This site on a MaoC family dehydratase from Chloroflexota mixes exposed nonpolar side chains with charged groups and open backbone. A binder must cover the former without stripping water from polar groups that it cannot pair. The binder here is an antibody Fv. All structures and binding effects are computed rather than measured, and may be mistaken.

Target: MQDAAIDLGSWQITADGVREYLDAVGDTSPVYLETRTPPPLMLTARVVGLLLERLSLPDGAIHSLQDVETVNAPPIGGEVSATARLEPARERVGMRFLTVHYSVADANRGCPLQRGKTTVLLPAAADGGDGSADDSR

Starting binder: VH: QVQLVQSGAEVKKPGASVKVSCKASGYTSTSYIVHWVRQAPGQGLEWIGEFLIFVGQANYNEKFKSKATMTVDTSTNTAYMELSSLRSEDTAVYYCASVSITRPHNALEYWGQGTLVTVSS VL: DIQMTQSPSSLSASVGDRVTITCSASSSVKPLYWYQQKPGKAPKLLIYDTSKLQSGVPSRFSGSGSGTDYTFTISSLQPEDIATYYCQQRVSTSRTFGQGTKVEIK

Modelled complex:
């Protein structure tokens, strides 16, 4: 995708948010609250949620692949920001693939925290021109 | 600045089809969404559907799924909506609207001037 | 489908009055959007994400609410605010608008 950066905004990491995340995924580990750092996949989950909302993806969209590289951890209480870029959509075997590259940074210092790649599958467009580029008219 | 310019008014007979165009200027990439909204005379706004240009995906309000077909020509940045099997109840002003996915929201930020489609025998 | 009900359907107020419009949903719809449509014109976005003003929108406009109940306020009505105002939800696939509230000056 050429140069369009998606601003996913910023948000604060809170202890309550970490507890809610750990409870939702069934993780009883005390380490994140003890070290005052969020689980890395908590950041990933937030980014994916923001992407689904901003891109207006249809109900049939499937989150298929997730790559995550952790560069550093933000503190609980810290503020983070995220941006994303889209690859051009690809089609294979009756499915469309949308790949999004994202980064999460410390909102105040700008230092990198996480980079990742999210792949979403969509069904191929229906016959009759739905979802396709228009013919020359 | 983004501008949406729509095709002119149309008068059609019941059973015909119409194709409304919406030319976008001011976008530098395909990273935006085009929406279609209609307004019957004296009535409120009704969302028809959206086209996710960056993936070539149309999402329709179920009410309009068999009535409307949305397409986009990315080489001209022109969105189209075709309405089939027109009935008198389809008489309305049809708006296109858009938002860039780079904005911190997905609200209908820019609007075309509207296209009146009149269906009468 | 999520039903959106605006109240009142119309109102008449004097310049300088505080005007309040409510939008009630049949189920939770956060965030909510507000649009202004002047007679003979296309709608214009005023408020996104329930309470955030679009660039260039005067500060006399505000929004609040959560869950199923939302409020739009004009703190001091001006002559140029004659319009119909619509809320919109975008949680469900129907992206439903409220039926509109027509605002007039006495």
């Amino acid at each position: 995708m050429q140069d369009a950066a998606i601003d996913l905004g910023s948000w604060q990491i809170t202890a309550d948010g970490v507890r809610e995340y750990l409870d939702a995924v069934g993780d009883t580990s005390p380490v994140y609250l003890e070290t005052r750092t969020p689980p890395p996949l908590m950041l990933t989950a937030r980014v994916v949620g923001l992407l689904l909302e901003r891109l207006s993806l249809p109900d049939g969209a499937i989150h298929s692949l997730q790559d995550v590289e952790t560069v550093n951890a933000p503190p609980i209480g810290g503020e983070v920001s995220a941006t994303a870029r889209l690859e051009p959509a690809r089609e294979r075997v009756g499915m469309r693939f949308l790949t999004v590259h994202y980064s999460v940074a410390d909102a105040n210092r700008g230092c990198p925290l996480q980079r990742g790649k999210t792949t979403v599958l969509l069904p191929a467009a229906a016959d009759g021109g739905d979802g396709s580029a228009d013919d020359s008219r | 600045q983004v501008q949406l310019v729509q095709s002119g008014a149309e008068v059609k007979k019941p059973g015909a089809s119409v194709k409304v165009s919406c030319k976008a200027s001011g976008y530098t990439s395909t990273s935006y969404i085009v929406h279609w909204v209609r307004q019957a005379p004296g009535q409120g706004l009704e969302w028809i559907g959206e086209f996710l240009i960056f993936v070539g995906q149309a999402n329709y309000n179920e009410k309009f799924k068999s009535k409307a077909t949305m397409t986009v020509d990315t080489s001209t940045n022109t969105a189209y909506m075709e309405l089939s099997s027109l009935r008198s109840e389809d008489t309305a002003v049809y708006y296109c609207a858009s938002v860039s996915i780079t904005r911190p929201h997905n609200a209908l930020e820019y609007w075309g001037q509207g296209t009146l489609v009149t269906v009468s025998s | 489908d999520i039903q959106m009900t605006q109240s009142p359907s119309s109102l008449s107020a004097s310049v300088g009055d505080r005007v309040t419009i409510t939008c009630s949903a049949s189920s939770s719809v956060k965030p909510l959007y507000w649009y202004q449509q002047k007679p003979g014109k296309a709608p214009k976005l005023l408020i996104y994400d329930t309470s955030k003003l679009q660039s260039g929108v005067p500060s006399r406009f505000s929004g609040s609410g959560s869950g199923t109940d939302y409020t739009f306020t004009i703190s001091s009505l001006q002559p140029e605010d004659i319009a119909t105002y619509y809320c919109q939800q975008r949680v469900s696939t129907s992206r439903t608008f409220g039926q509109g509230t027509k605002v007039e000056i006495k």

Numbering is sequential along each chain. Binder residues are labelled heavy or light, and all others belong to the target. Each round is compared with the template, the best design so far.

Round 1 puts asparagine in place of heavy Pro104, a CDR-H3 residue that grazes the target's Asp7 and Arg54. Should this change be made, recognition is predicted to continue essentially unaltered. The asparagine rests against Asp7 and its backbone hydrogen-bonds to Arg54, apparently with little net benefit, and the template stands.

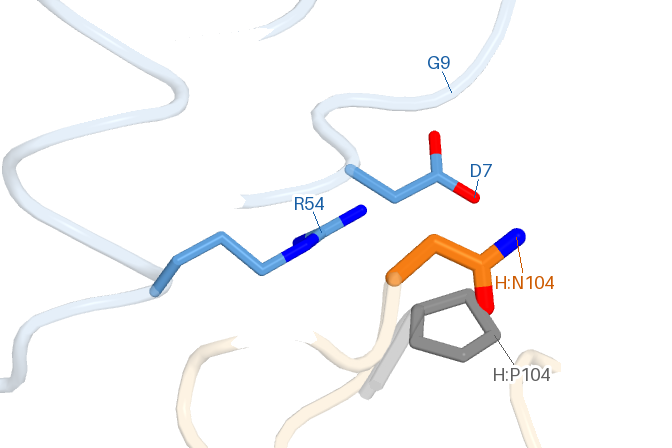
Asparagine in place of heavy Pro104 near Asp7, Gly9 and Arg54, with the old side chain gray, the new orange and the target blue. Here and below, any dashes link polar atoms that lie close in one sampled model; the text counts only contacts that most of the models share.

Round 2 puts valine in place of heavy Arg103, whose backbone hydrogen-bonds to Arg54. Applied to this binder, the change is predicted to be neutral, and it is not kept. Valine only brushes Asp7 and Arg54, suggesting that the arginine contributes little.

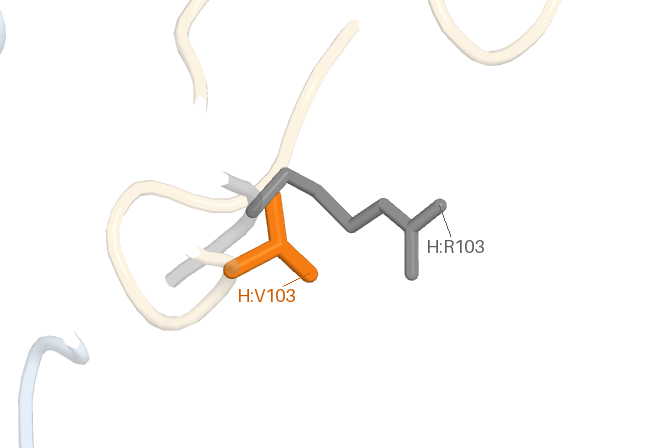
Valine in place of heavy Arg103, with no target residue near enough to draw.

Round 3 tries tyrosine in place of heavy Leu52, which lies against Ser56 and Leu57 from CDR-H2. The predicted consequence for complex formation is a large loss. No reliable complex emerges, perhaps because the ring is too bulky for this spot.

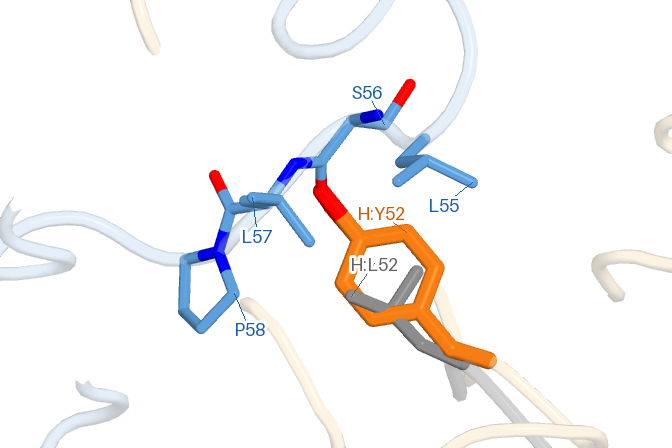
Tyrosine in place of heavy Leu52, beside target residues Leu55 to Pro58.

Round 4 combines tyrosine in place of heavy Phe54, arginine in place of heavy Gln57 and asparagine in place of heavy Pro104. The phenylalanine contacts Leu55 and Leu86, the glutamine touches Pro58 and hydrogen-bonds to Arg96, and the proline grazes Asp7 and Arg54. With these changes, recognition is expected to improve, and the variant becomes the template. The tyrosine keeps both leucine contacts and hydrogen-bonds to the Leu55 backbone, the arginine reaches Ala125 and the Pro123 backbone, and the asparagine meets Asp7 and bonds to Arg54. Asparagine alone is neutral, so the CDR-H2 changes probably matter, though neither is isolated.

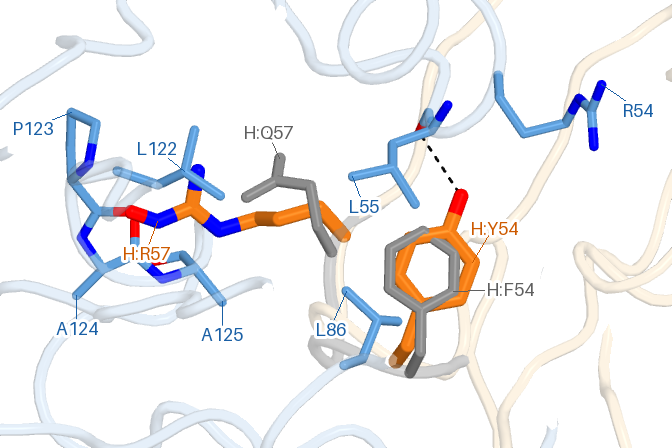
Arginine in place of heavy Gln57 and tyrosine in place of heavy Phe54, with Leu55, Leu86, Pro123 and Ala125.

Round 5 puts leucine in place of heavy Ile101, which contacts Ile6 and Leu86. This change is predicted to benefit binding and is carried forward. Leucine lies against Ile6 and Arg54, its backbone hydrogen-bonds to Arg54 and the Asp7 backbone, and heavy His105 and Asn106 gain bonds to Arg54. Moving the branch away from the main chain may let the loop settle better.

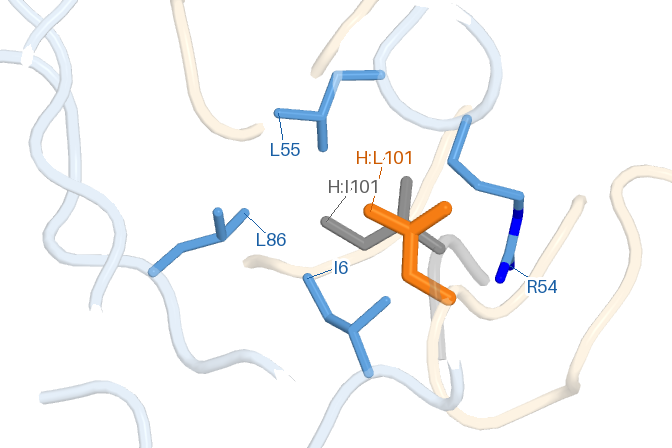
Leucine in place of heavy Ile101, among Ile6, Arg54, Leu55 and Leu86.

Round 6 puts aspartate in place of light Val91, a CDR-L3 residue without lasting target contact. The computed effect on complex formation is negligible, so the template stays. Light Arg90 gains a bond to the Glu53 backbone, but the aspartate itself remains unengaged.

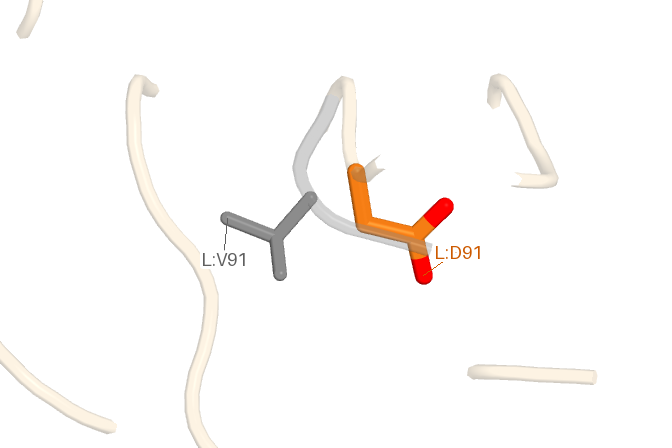
Aspartate in place of light Val91, with no target residue in drawing range.

Round 7 puts lysine in place of both heavy Arg57 and heavy Leu101. The arginine, close to the like-charged Arg96, engages Pro123, Ala124 and Ala125, while the leucine engages Ile6, Asp7 and Arg54. Should both changes be made, modelled recognition deteriorates sharply. The binder shifts, heavy Lys57 makes only glancing contacts, and heavy Lys101 forms a salt bridge with Asp3 but leaves Arg54. The new ion pair apparently cannot repay these losses.

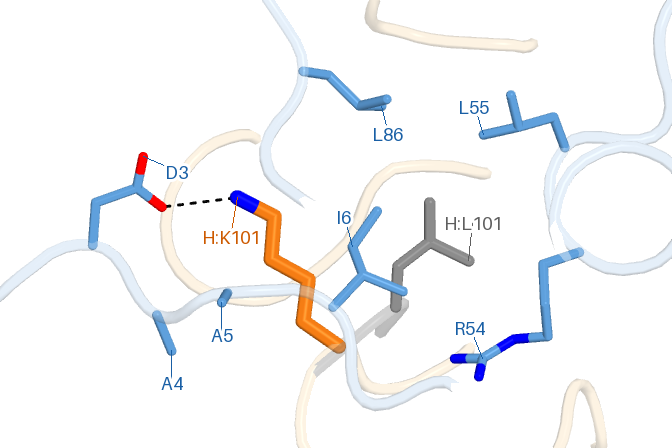
Lysine in place of heavy Leu101, with Asp3, Ile6, Arg54 and Leu86.

Round 8 introduces leucine in place of heavy Ile33, glutamate in place of heavy Tyr54 and phenylalanine in place of heavy Asn106. The isoleucine skims Arg54 and Ser56, the tyrosine covers Leu55 and Leu86, and the asparagine hydrogen-bonds to Arg54. Together they are predicted to be highly detrimental, leaving no dependable binding geometry. A charge beside the leucines and the removal of the asparagine's polar group are both plausible causes.

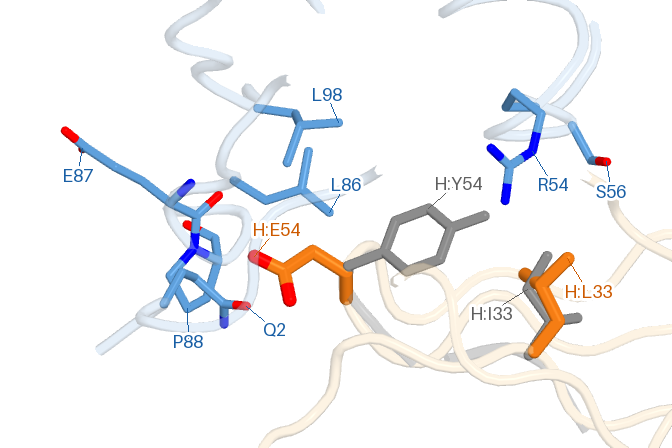
Glutamate in place of heavy Tyr54 and leucine in place of heavy Ile33, laid onto the template's pose near Arg54, Ser56 and Leu86.

Round 9 tests tyrosine in place of heavy Ser31, alanine in place of heavy Gly56 and methionine in place of heavy Asn59. The serine, in CDR-H1, grazes Ala4 and Leu86, the glycine grazes Arg96, and the asparagine bonds to the Ser56 backbone. Complex formation is predicted to be about the same, and the template stands. In a shifted pose, the tyrosine spreads over Ala4 to Ile6, Arg85 and Leu86, the alanine backbone bonds to Arg96, and the methionine touches Pro58. These gains may merely offset the lost Ser56 bond.

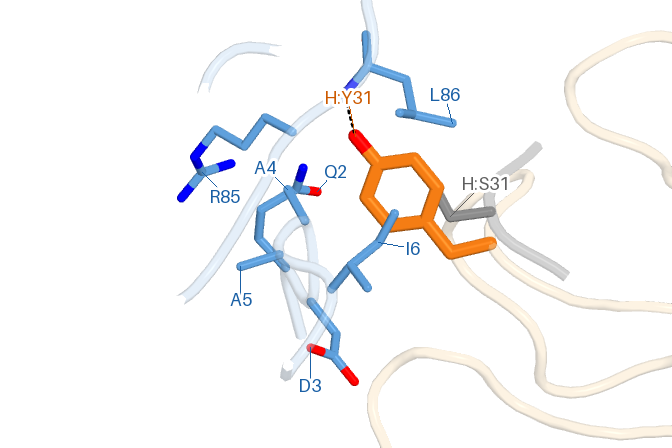
Tyrosine in place of heavy Ser31, with Ala4, Ile6, Arg85 and Leu86.

Round 10 puts leucine in place of the same lightly engaged heavy Ser31. With this change, recognition is expected to deteriorate greatly. The leucine finds no stable partner, the binder moves, and heavy Leu101 loses its backbone bonds. The contacts do not explain why tyrosine, with its accompanying changes, is tolerated and leucine is not.

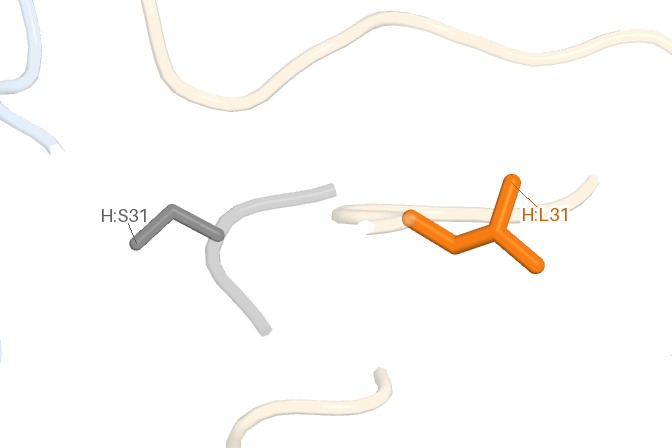
Leucine in place of heavy Ser31, with the template laid onto the new pose and no target residue near enough to draw.

Round 11 combines threonine in place of heavy Ser29, arginine in place of heavy Ser31 and phenylalanine in place of heavy Leu101. The serines skim Ala4 and its surroundings, and the leucine engages Ile6, Asp7 and Arg54. The set is predicted to be strongly detrimental. The pose shifts, neither new CDR-H1 residue holds the target, and the phenylalanine touches Ile6 and Leu86 without the leucine's backbone bonds. No single change can be blamed.

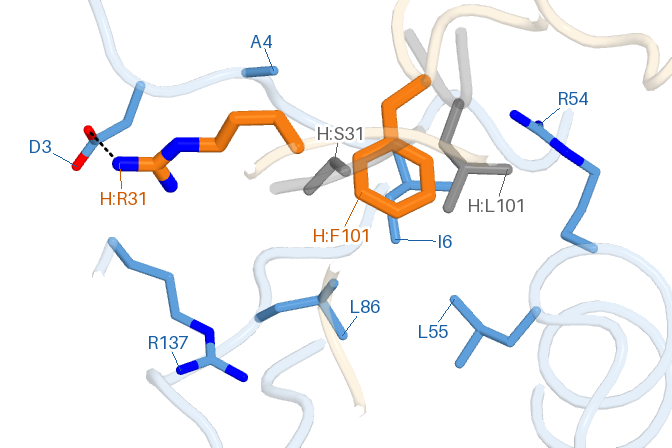
Phenylalanine in place of heavy Leu101 and arginine in place of heavy Ser31, with Ala4, Ile6, Arg54 and Leu86.

Round 12 puts aspartate in place of heavy Leu101, which sits against Ile6 and Arg54. The predicted consequence is a large loss of binding. Aspartate scarcely reaches either residue and forms no salt bridge, suggesting that this position needs nonpolar bulk more than a countercharge.

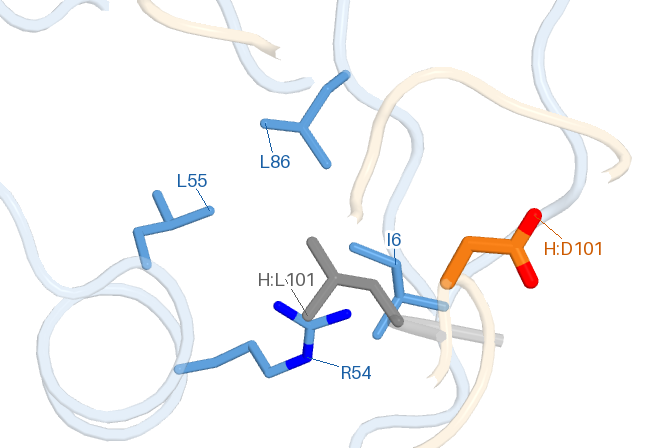
Aspartate in place of heavy Leu101, among Ile6, Arg54, Leu55 and Leu86.

Round 13 tries glutamine in place of heavy Leu52 and histidine in place of heavy Asn59, which respectively touch Ser56 and bond to its backbone. Should both be made, modelled recognition deteriorates. The glutamine takes over the backbone bond and the histidine meets Pro58, but heavy Val55 leaves Leu98. Poorer nonpolar packing along CDR-H2 may be responsible.

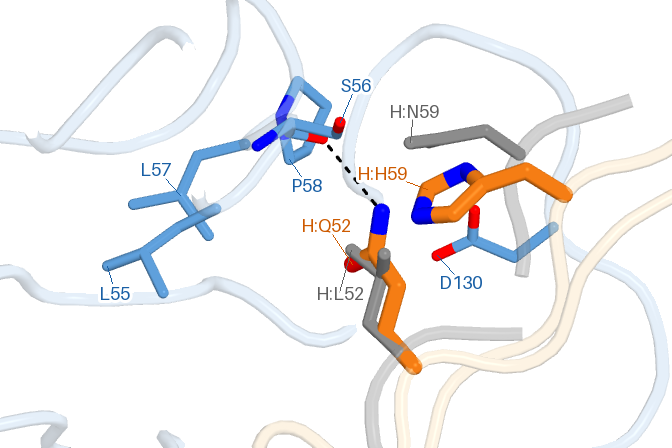
Glutamine in place of heavy Leu52 and histidine in place of heavy Asn59, beside Leu55 to Pro58.

Round 14 introduces asparagine in place of heavy Thr30, isoleucine in place of heavy Tyr54 and aspartate in place of heavy Asn106. The threonine is unengaged, the tyrosine covers Leu55 and Leu86, and the original asparagine bonds to Arg54. The combination is predicted to be detrimental. In a shifted pose, heavy Asn30 stays free and the aspartate forms a salt bridge with Arg54. The isoleucine keeps both leucine contacts but cannot replace the tyrosine's hydrogen bond to Leu55, which may contribute.

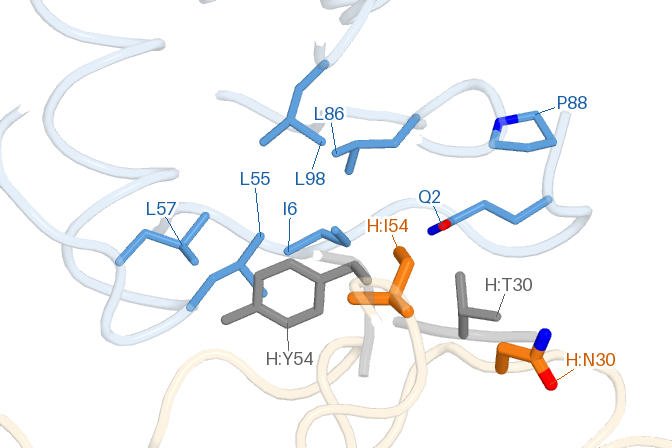
Isoleucine in place of heavy Tyr54 and asparagine in place of heavy Thr30, with Gln2, Leu55 and Leu86.

Round 15 pairs valine in place of heavy Phe51, which has no lasting contact in the template, with aspartate in place of heavy Ser100, which grazes Arg54. The computed consequence for complex formation is a gain, and this variant becomes the template. Neither new residue engages the target more closely, although heavy Leu52 regains Leu57, heavy Thr102 regains Ala4, and heavy Leu101 loses its Asp7 bond. Altered loop shape or longer-range attraction to Arg54 could contribute, but the contacts leave the cause open.

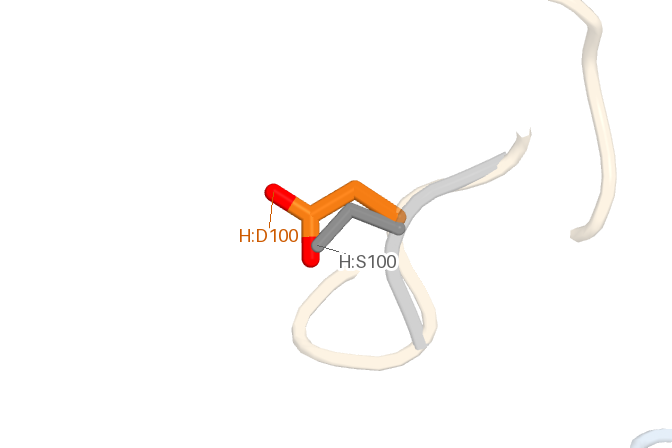
Aspartate in place of heavy Ser100, with no target residue close enough to draw.

Round 16 puts tryptophan in place of heavy Tyr54, which covers Leu55 and Leu86, and glycine in place of heavy Leu101, which lies against Ile6 and Arg54. With both changes, recognition is expected to deteriorate severely. No credible complex forms, possibly because tryptophan crowds one nonpolar contact while glycine empties the other.

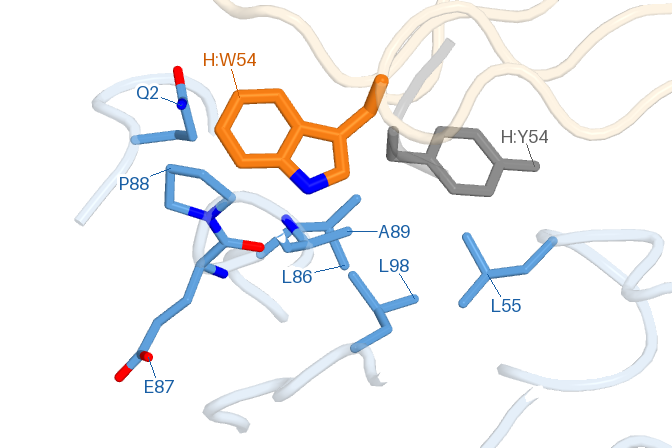
Tryptophan in place of heavy Tyr54, laid onto the template's pose near Leu55, Leu86 and Leu98.

The best design is the round 15 template, carrying heavy Val51, Tyr54, Arg57, Asp100, Leu101 and Asn104. It is predicted to bind far better than the starting antibody, with a confidently modelled interface.

Final binder: VH: QVQLVQSGAEVKKPGASVKVSCKASGYTSTSYIVHWVRQAPGQGLEWIGEVLIYVGRANYNEKFKSKATMTVDTSTNTAYMELSSLRSEDTAVYYCASVDLTRNHNALEYWGQGTLVTVSS VL: DIQMTQSPSSLSASVGDRVTITCSASSSVKPLYWYQQKPGKAPKLLIYDTSKLQSGVPSRFSGSGSGTDYTFTISSLQPEDIATYYCQQRVSTSRTFGQGTKVEIK

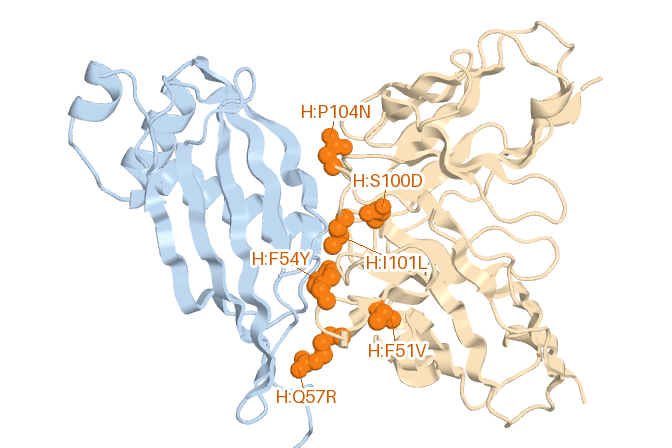
The whole final complex, with the target pale blue, the binder pale orange and the changed side chains as orange spheres.

The predictions favor an interface carried by CDR-H2 and CDR-H3. In the former, heavy Leu52 supplies a moderately sized aliphatic group against Ser56 and Leu57, heavy Tyr54 covers Leu55 and Leu86 while bonding to the target backbone, and heavy Val55 meets Leu98 and Leu122. Heavy Arg57 and Asn59 provide hydrogen bonds to the backbones of Pro123 and Ser56. In the latter, heavy Leu101 fits against Ile6 and Arg54, while loop backbone groups and the polar heavy Asn106 hold Arg54.

The predictions disfavor tyrosine in place of heavy Leu52, leucine in place of heavy Ser31 and aspartate in place of heavy Leu101. Other departures from heavy Tyr54 and Leu101 also fare poorly, though only in combinations. New salt bridges do not rescue those variants, so the models favor nonpolar groups of fitting shape, bordered by hydrogen bonds to Arg54 and the exposed target backbone.